Editing a minibinder against 4-carboxymuconolactone decarboxylase

A tryptophan on a strand, in the company of several histidines, is the most distinctive residue of this site on 4-carboxymuconolactone decarboxylase.

Target sequence: MNNNNNENEVKNGLFPIGDENLAFQKYFTGLTFHNSLVKDSNVNVTVSNVSFKPGSRNNWHIHHNGYQILLVTGGEGWYQEEGKKARLLHPGDVVITLDGVKHWHGATKDSWFSHIAITAGTPIWEEPVSDADYDQLSTEDVNND

Starting minibinder, 84 residues: MFLNLFLEDKEAARKTLEKIVKLLTPPKGMTPEEFLEYLFKVVMESKGDIEKLRKFFDKFAIDVGKKVDEKGNPYLKLKIRTPF

The predicted pose of the binder on its target:
Amino acid sequence: MNNNNNENEVKNGLFPIGDENLAFQKYFTGLTFHNSLVKDSNVNVTVSNVSFKPGSRNNWHIHHNGYQILLVTGGEGWYQEEGKKARLLHPGDVVITLDGVKHWHGATKDSWFSHIAITAGTPIWEEPVSDADYDQLSTEDVNND
Amino acid sequence: MFLNLFLEDKEAARKTLEKIVKLLTPPKGMTPEEFLEYLFKVVMESKGDIEKLRKFFDKFAIDVGKKVDEKGNPYLKLKIRTPF
């Protein structure tokens, strides 16, 4: 059994991990890092390297008049759409979240997680994913599916 | 997400900056009201100096560009990066 929490894979990935995501901290549980890969107001999407410490995740949210594409680059994470089972993600996985779909994503409890995010539209932030819901979901999805 | 900020209209500029304050976590030790006044002071004192504004707003996950509307009025195009 590998006891690696994937910290080095995430921190030493192809793109720099960047700084702590303090500007948007109120929409996240736990510590995350953000490095904007495209810093040009003429480009209509955000392209970012996003990294989550174990247990960290964003709130439920929607991309209004937009979408989000996640290209998983490191570690192990969760992605869940409202009303569906959570999905485990590993490097090489691609997630597409279309306009209006309420969802969240973040690290598993034992692993760092990183992805490139290509995001259009305006985020509408909703409720946090509670520790109780997070812990219950992780146990159910890993052991019973 | 994009916002347009017109430096020549102080009331409109303040309203645009209010939207930014609502979206972001204020810097440590600032209330939202203090954050708004800080942003407003920097923006108005910049006099449209694009390089100063780009450096300043980069810390808040915002890209800045200078644009001109259809009537010829200059404005700042603010791109708020999505952090997730």

Every structure and binding effect here is computed, not measured. Each step edits the binder and is compared with the working design, the best one up to that point.

1. Q: Can I order F2→I with T82→L without worrying about losing binding? A: Yes, binding is predicted to improve. Binder strand position 2 rests against target N44 either way. In the binder's final loop, leucine trades threonine's contact with target T119 for F24, T46 and P123. A larger nonpolar side chain may suit this patch, though neither edit is isolated. Both enter the working design.

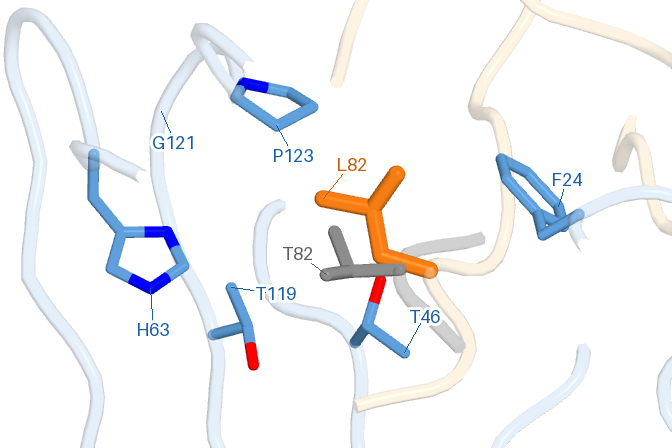
T82→L, with the old side chain gray, the new one orange, and target residues including F24, T46 and P123 blue. Throughout, dashed lines are the polar contacts of just the one model drawn; the discussion ignores those that don't recur across predictions.

2. Q: Up, down or flat: how does L23→E with G65→K affect binding? A: Sharply down, by prediction. Leucine, on the binder's first helix, lies against target F24 and hydrogen-bonds through its backbone to Y27; glutamate only grazes them. The lysine bonds to target S41. A charge may sit poorly beside those rings, but either edit could be responsible.

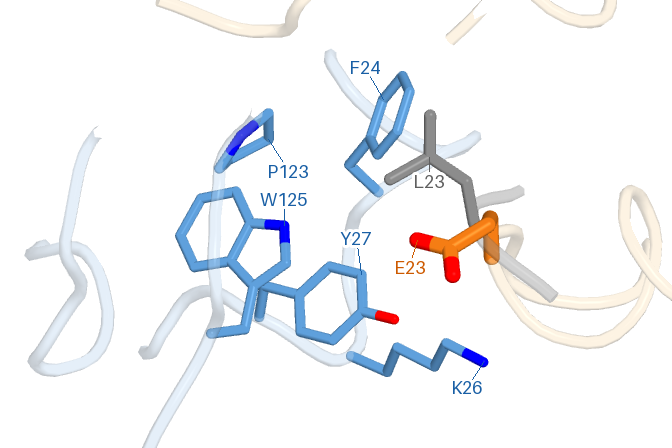
L23→E with target F24, K26 and Y27.

3. Q: Is D63→S favourable or unfavourable for binding? A: Favourable, as modelled. Aspartate, on the binder's second strand, lies along target K39, D40 and S41, bonding to the D40 backbone. Serine bonds to the K39 backbone instead, and binder D58 regains a salt bridge with target K39. Removing an acid beside D40 plausibly eases repulsion. The serine is kept.

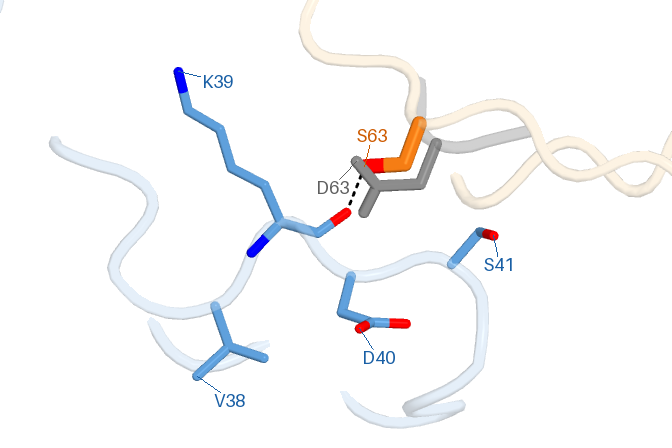
D63→S with target K39, D40 and S41.

4. Q: Is binding gained or reduced with V21→E and P83→I? A: Reduced, the prediction says. Binder helix position 21 loses its faint contact with target K26. In the final loop, isoleucine keeps proline's contacts with target N21, F24 and H34 but misses F28. The two effects cannot be separated.

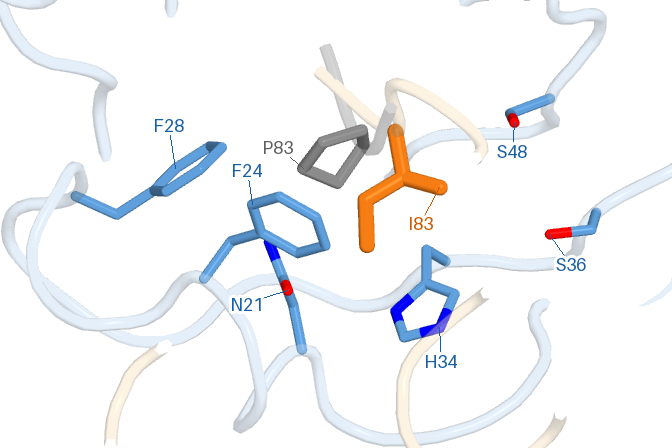
P83→I with target N21, F24, F28 and H34.

5. Q: If you tried L24→V with K77→E, what would you anticipate? A: A large decline in predicted binding. The loop valine still touches target A23 and F24 but lacks leucine's backbone bond to K26. On the binder's third strand, glutamate loses lysine's hydrogen bonds to target S41 and N44. Either loss could matter.

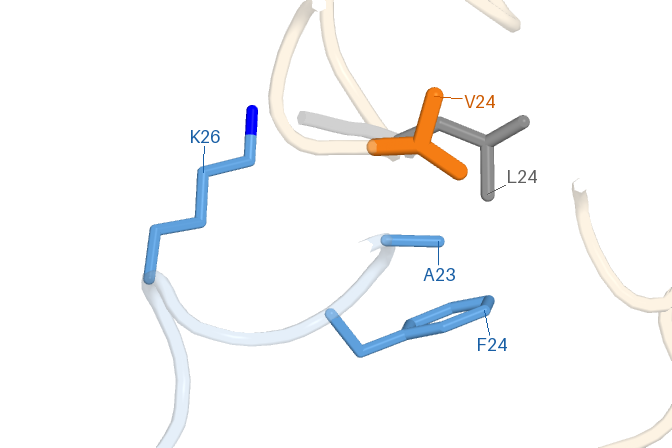
L24→V with target A23, F24 and K26.

6. Q: Can I order P83→T without risking binding? A: No, binding is expected to drop. Threonine touches target H34 and bonds through its backbone to N21, but gives up F24 and F28. Proline's rigid, nonpolar ring probably fits these aromatics best, which agrees with step 4.

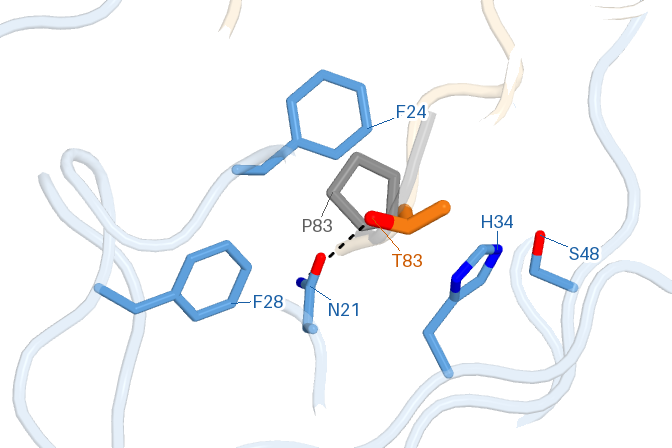
P83→T with target N21, F24, F28 and H34.

7. Q: Does binding go up, down or stay flat with L82→V plus P83→T? A: Far down, as computed. Threonine meets target H34 and S48, while valine keeps P123 but loses leucine's backbone bonds to T46 and S48. The fall exceeds that of P83→T alone, suggesting that the shorter valine adds its own cost.

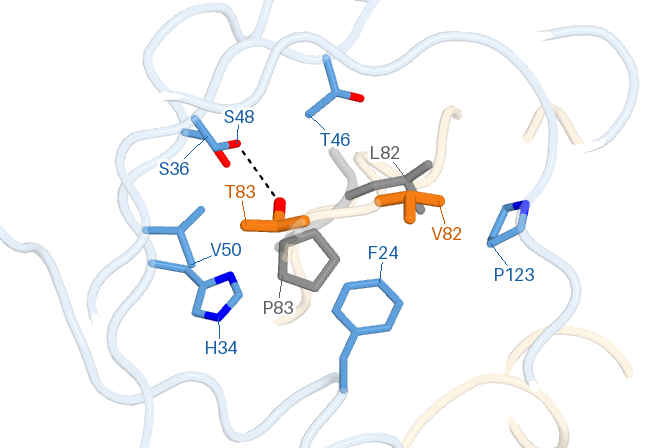
L82→V and P83→T with target H34, T46, S48 and P123.

8. Q: Is R81→L favourable or unfavourable? A: Neither; predicted binding is about the same. In the binder's final loop, leucine keeps arginine's contacts with target S36 and K39. It sheds both a like charge near K39 and a hydrogen bond to S36, changes that may cancel. The working design keeps arginine.

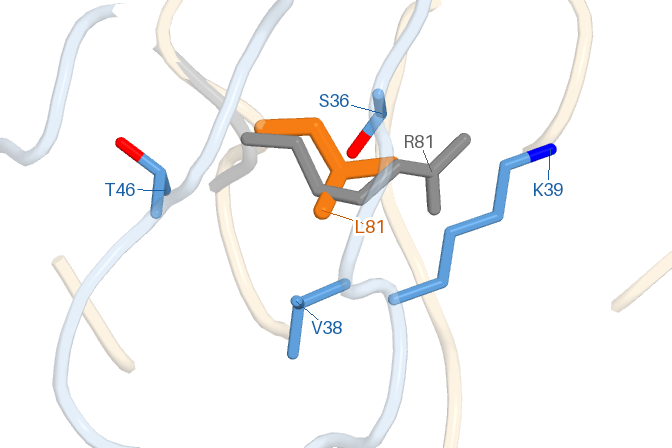
R81→L with target S36 and K39.

9. Q: Is binding gained or reduced with L23→W and S63→Y? A: Greatly reduced, by prediction. The original leucine touches target F24, and the serine bonds to the target K39 backbone. Two bulky rings might crowd these spots, but the variant cannot be placed reliably on the target, so contacts offer no explanation.

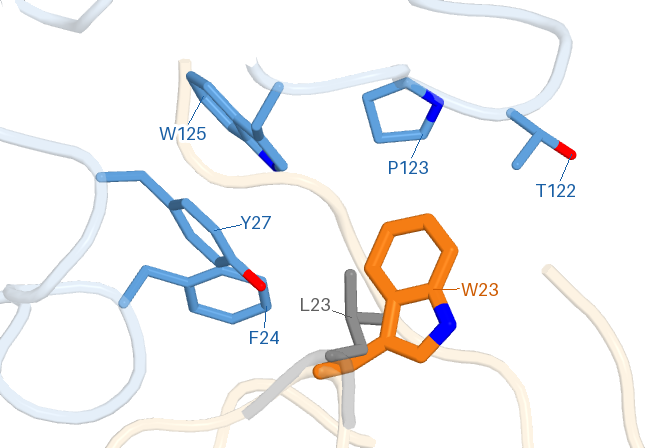
L23→W with target F24, Y27 and W125.

10. Q: What would you anticipate from G65→K alone? A: A decline in modelled binding. Glycine, on the binder's second strand, only brushes target S41. Lysine adds a hydrogen bond to N42, yet binder M1 and I2 lose contact with target T122, P123 and N44. Making room for a side chain may shift the binder.

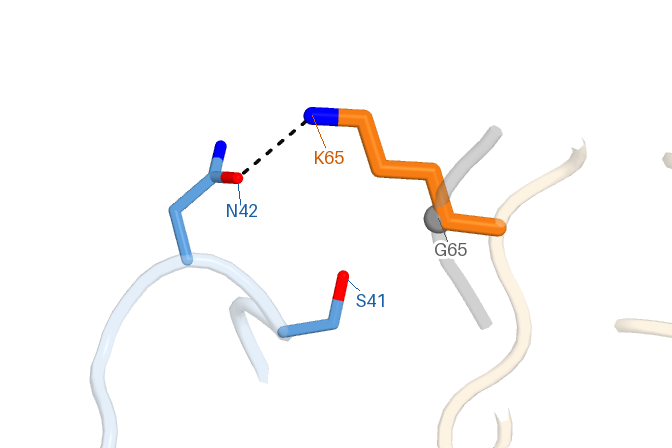
G65→K with target S41 and N42.

11. Q: Can I order L23→P without fear of losing binding? A: No, predicted binding drops steeply. Proline loses leucine's packing against target F24 and its backbone bond to Y27. Having no amide hydrogen and little flexibility, it may distort the end of the binder's helix.

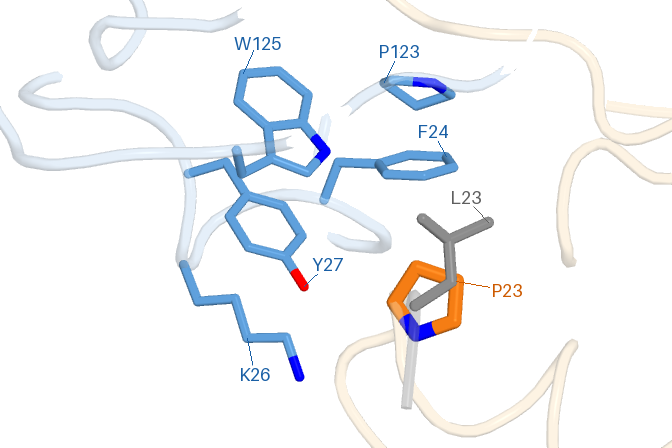
L23→P with target F24, K26 and Y27.

12. Q: Up, down or flat: what does L23→Q with F84→Y do to binding? A: Down, as modelled. Glutamine only skims target F24 and Y27, much as glutamate does. At the binder's tip, tyrosine stays among target H61, H63, P123 and W125, gaining F28 and losing T119. The loosened helix contact is a plausible cause, but neither edit is tested alone.

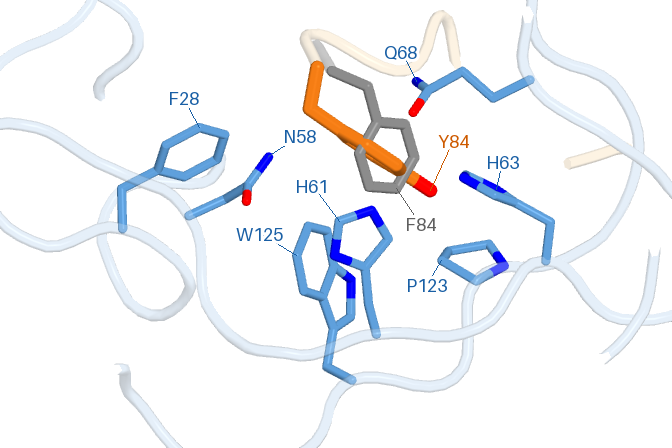
F84→Y with target F28, H61, H63 and W125.

13. Q: Is I20→V with L82→W favourable or unfavourable for binding? A: Favourable, by prediction. Binder helix position 20 has no lasting target contact in either form. Tryptophan gives up leucine's backbone bonds to target T46 and S48 but spreads across F24, Y27, P123 and W125. Aromatic packing is an attractive explanation, although valine could act within the binder's fold. Both edits are carried forward.

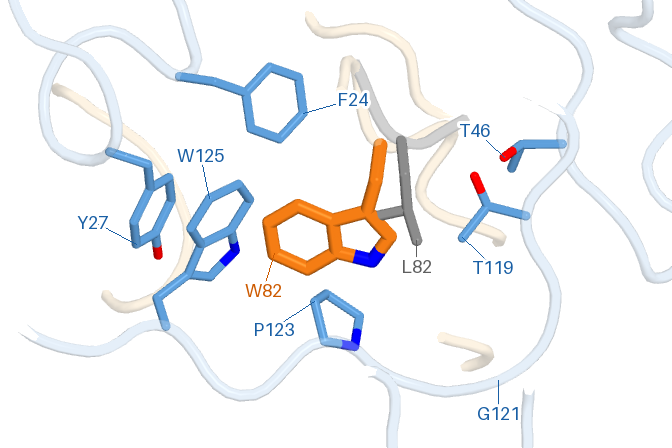
L82→W with target F24, Y27, P123 and W125.

14. Q: Is binding gained or reduced with L23→I? A: Neither; computed binding is essentially unchanged. Isoleucine preserves the backbone bond to target Y27, probably because it matches leucine in size and nonpolar character. The working design stays as it is.

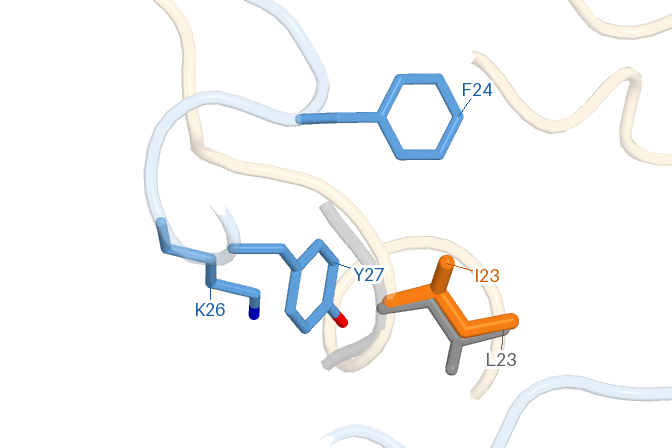
L23→I with target F24, K26 and Y27.

15. Q: If you tried T25→P with S63→D, what would you expect? A: A large predicted decline. Threonine, in the loop after the binder's first helix, hydrogen-bonds to the backbone of target A23, Q25 and K26. Proline cannot donate such bonds and merely touches A23 and F24, while binder residues 22 to 24 lose backbone bonds too. Aspartate returns beside target D40, undoing step 3, so both edits probably contribute.

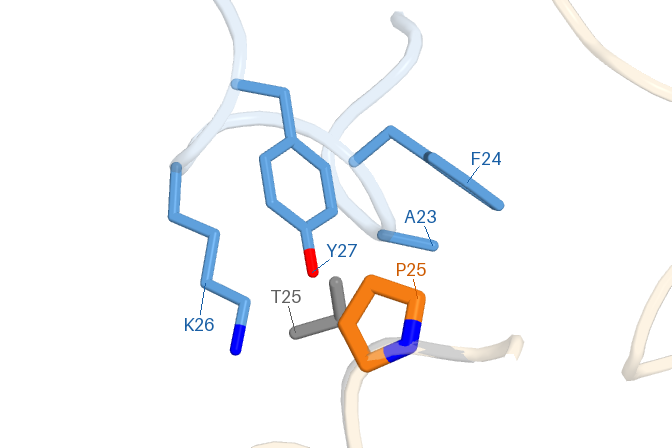
T25→P, with the old binder laid onto the new pose, beside target A23, F24 and K26.

16. Q: Can I order L23→I with R81→N without worrying about binding? A: Yes, binding is expected to improve. Isoleucine keeps the bond to target Y27. Asparagine rests on target S36, losing arginine's hydrogen bond there but also its like charge near K39. Since L23→I alone is neutral, the gain likely comes from asparagine or the pairing. Charge relief seems insufficient, given step 8, so a small polar side chain may matter too. Both edits join the working design.

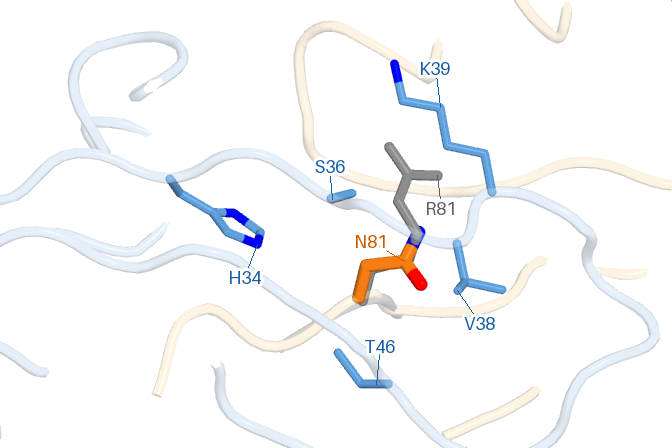
R81→N with target H34, S36 and K39.

17. Q: Up, down or flat: how does A61→L affect binding? A: Down, as computed. This binder loop alanine touches target F24; leucine also reaches H34, while binder F84 exchanges a backbone bond to target H115 for one to Q68. These contacts do not clearly explain the decline.

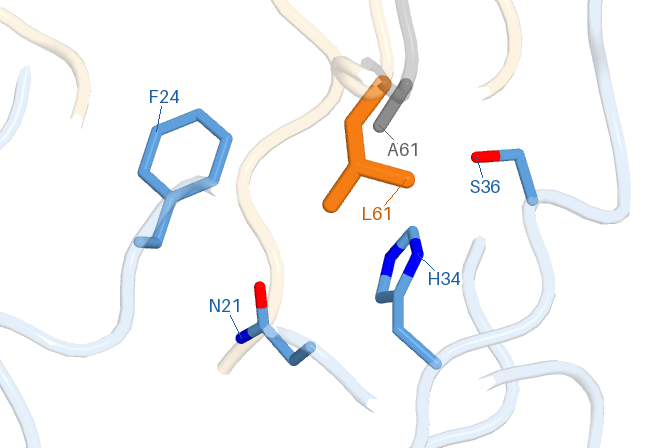
A61→L with target F24 and H34.

18. Q: Is T25→M with D58→Y favourable or unfavourable? A: Strongly unfavourable, by prediction. Methionine keeps the backbone bond to target A23 but has no hydroxyl for the backbone of Q25 and K26. On the binder's third helix, tyrosine replaces the salt bridge to target K39 with packing and a hydrogen bond to N35. Either polar loss could be costly.

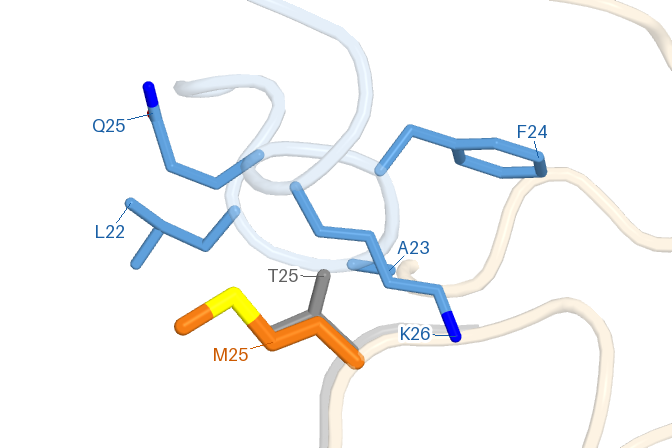
T25→M with target A23, Q25 and K26.

The best design overall comes from step 16 and is predicted to bind far better than the start, with a confidently modelled interface. It carries F2→I, I20→V, L23→I, D63→S, R81→N and T82→W.

Final sequence: MILNLFLEDKEAARKTLEKVVKILTPPKGMTPEEFLEYLFKVVMESKGDIEKLRKFFDKFAISVGKKVDEKGNPYLKLKINWPF

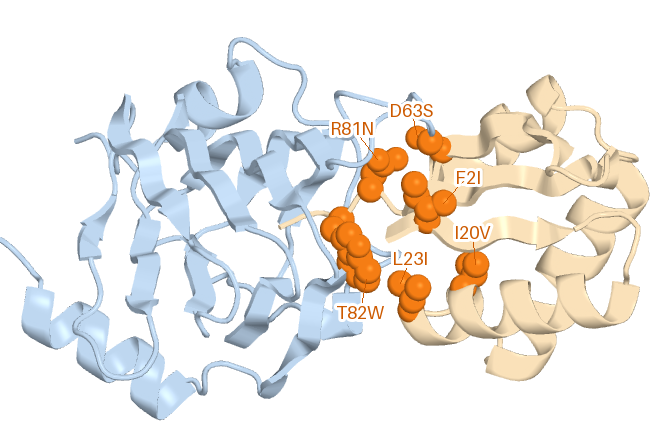
The whole final complex, with the target pale blue, the binder pale orange and side chains that differ from the start as orange spheres.

The predictions favour a binder whose tail covers the target's aromatic patch. That means a large nonpolar residue at binder position 82, with tryptophan meeting target F24, P123 and W125; proline at 83 against target F24, F28 and H34; and an aromatic ring at 84 beside target H61 and H63. Along the target's A23 to Y27 stretch, they favour leucine or isoleucine at binder position 23, leucine at 24 and a hydrogen-bonding threonine at 25, though the last two are tested only in paired edits.

Near target S36 to N42, small neutral polar residues suit binder positions 63 and 81, while binder D58 supplies a salt bridge and K77 and K79 add hydrogen bonds in the same region. Single edits argue against proline at binder position 23, leucine at 61, aspartate at 63, lysine at 65 and threonine at 83. Paired edits add caution about polar or very bulky residues at 23 and a shorter side chain at 82.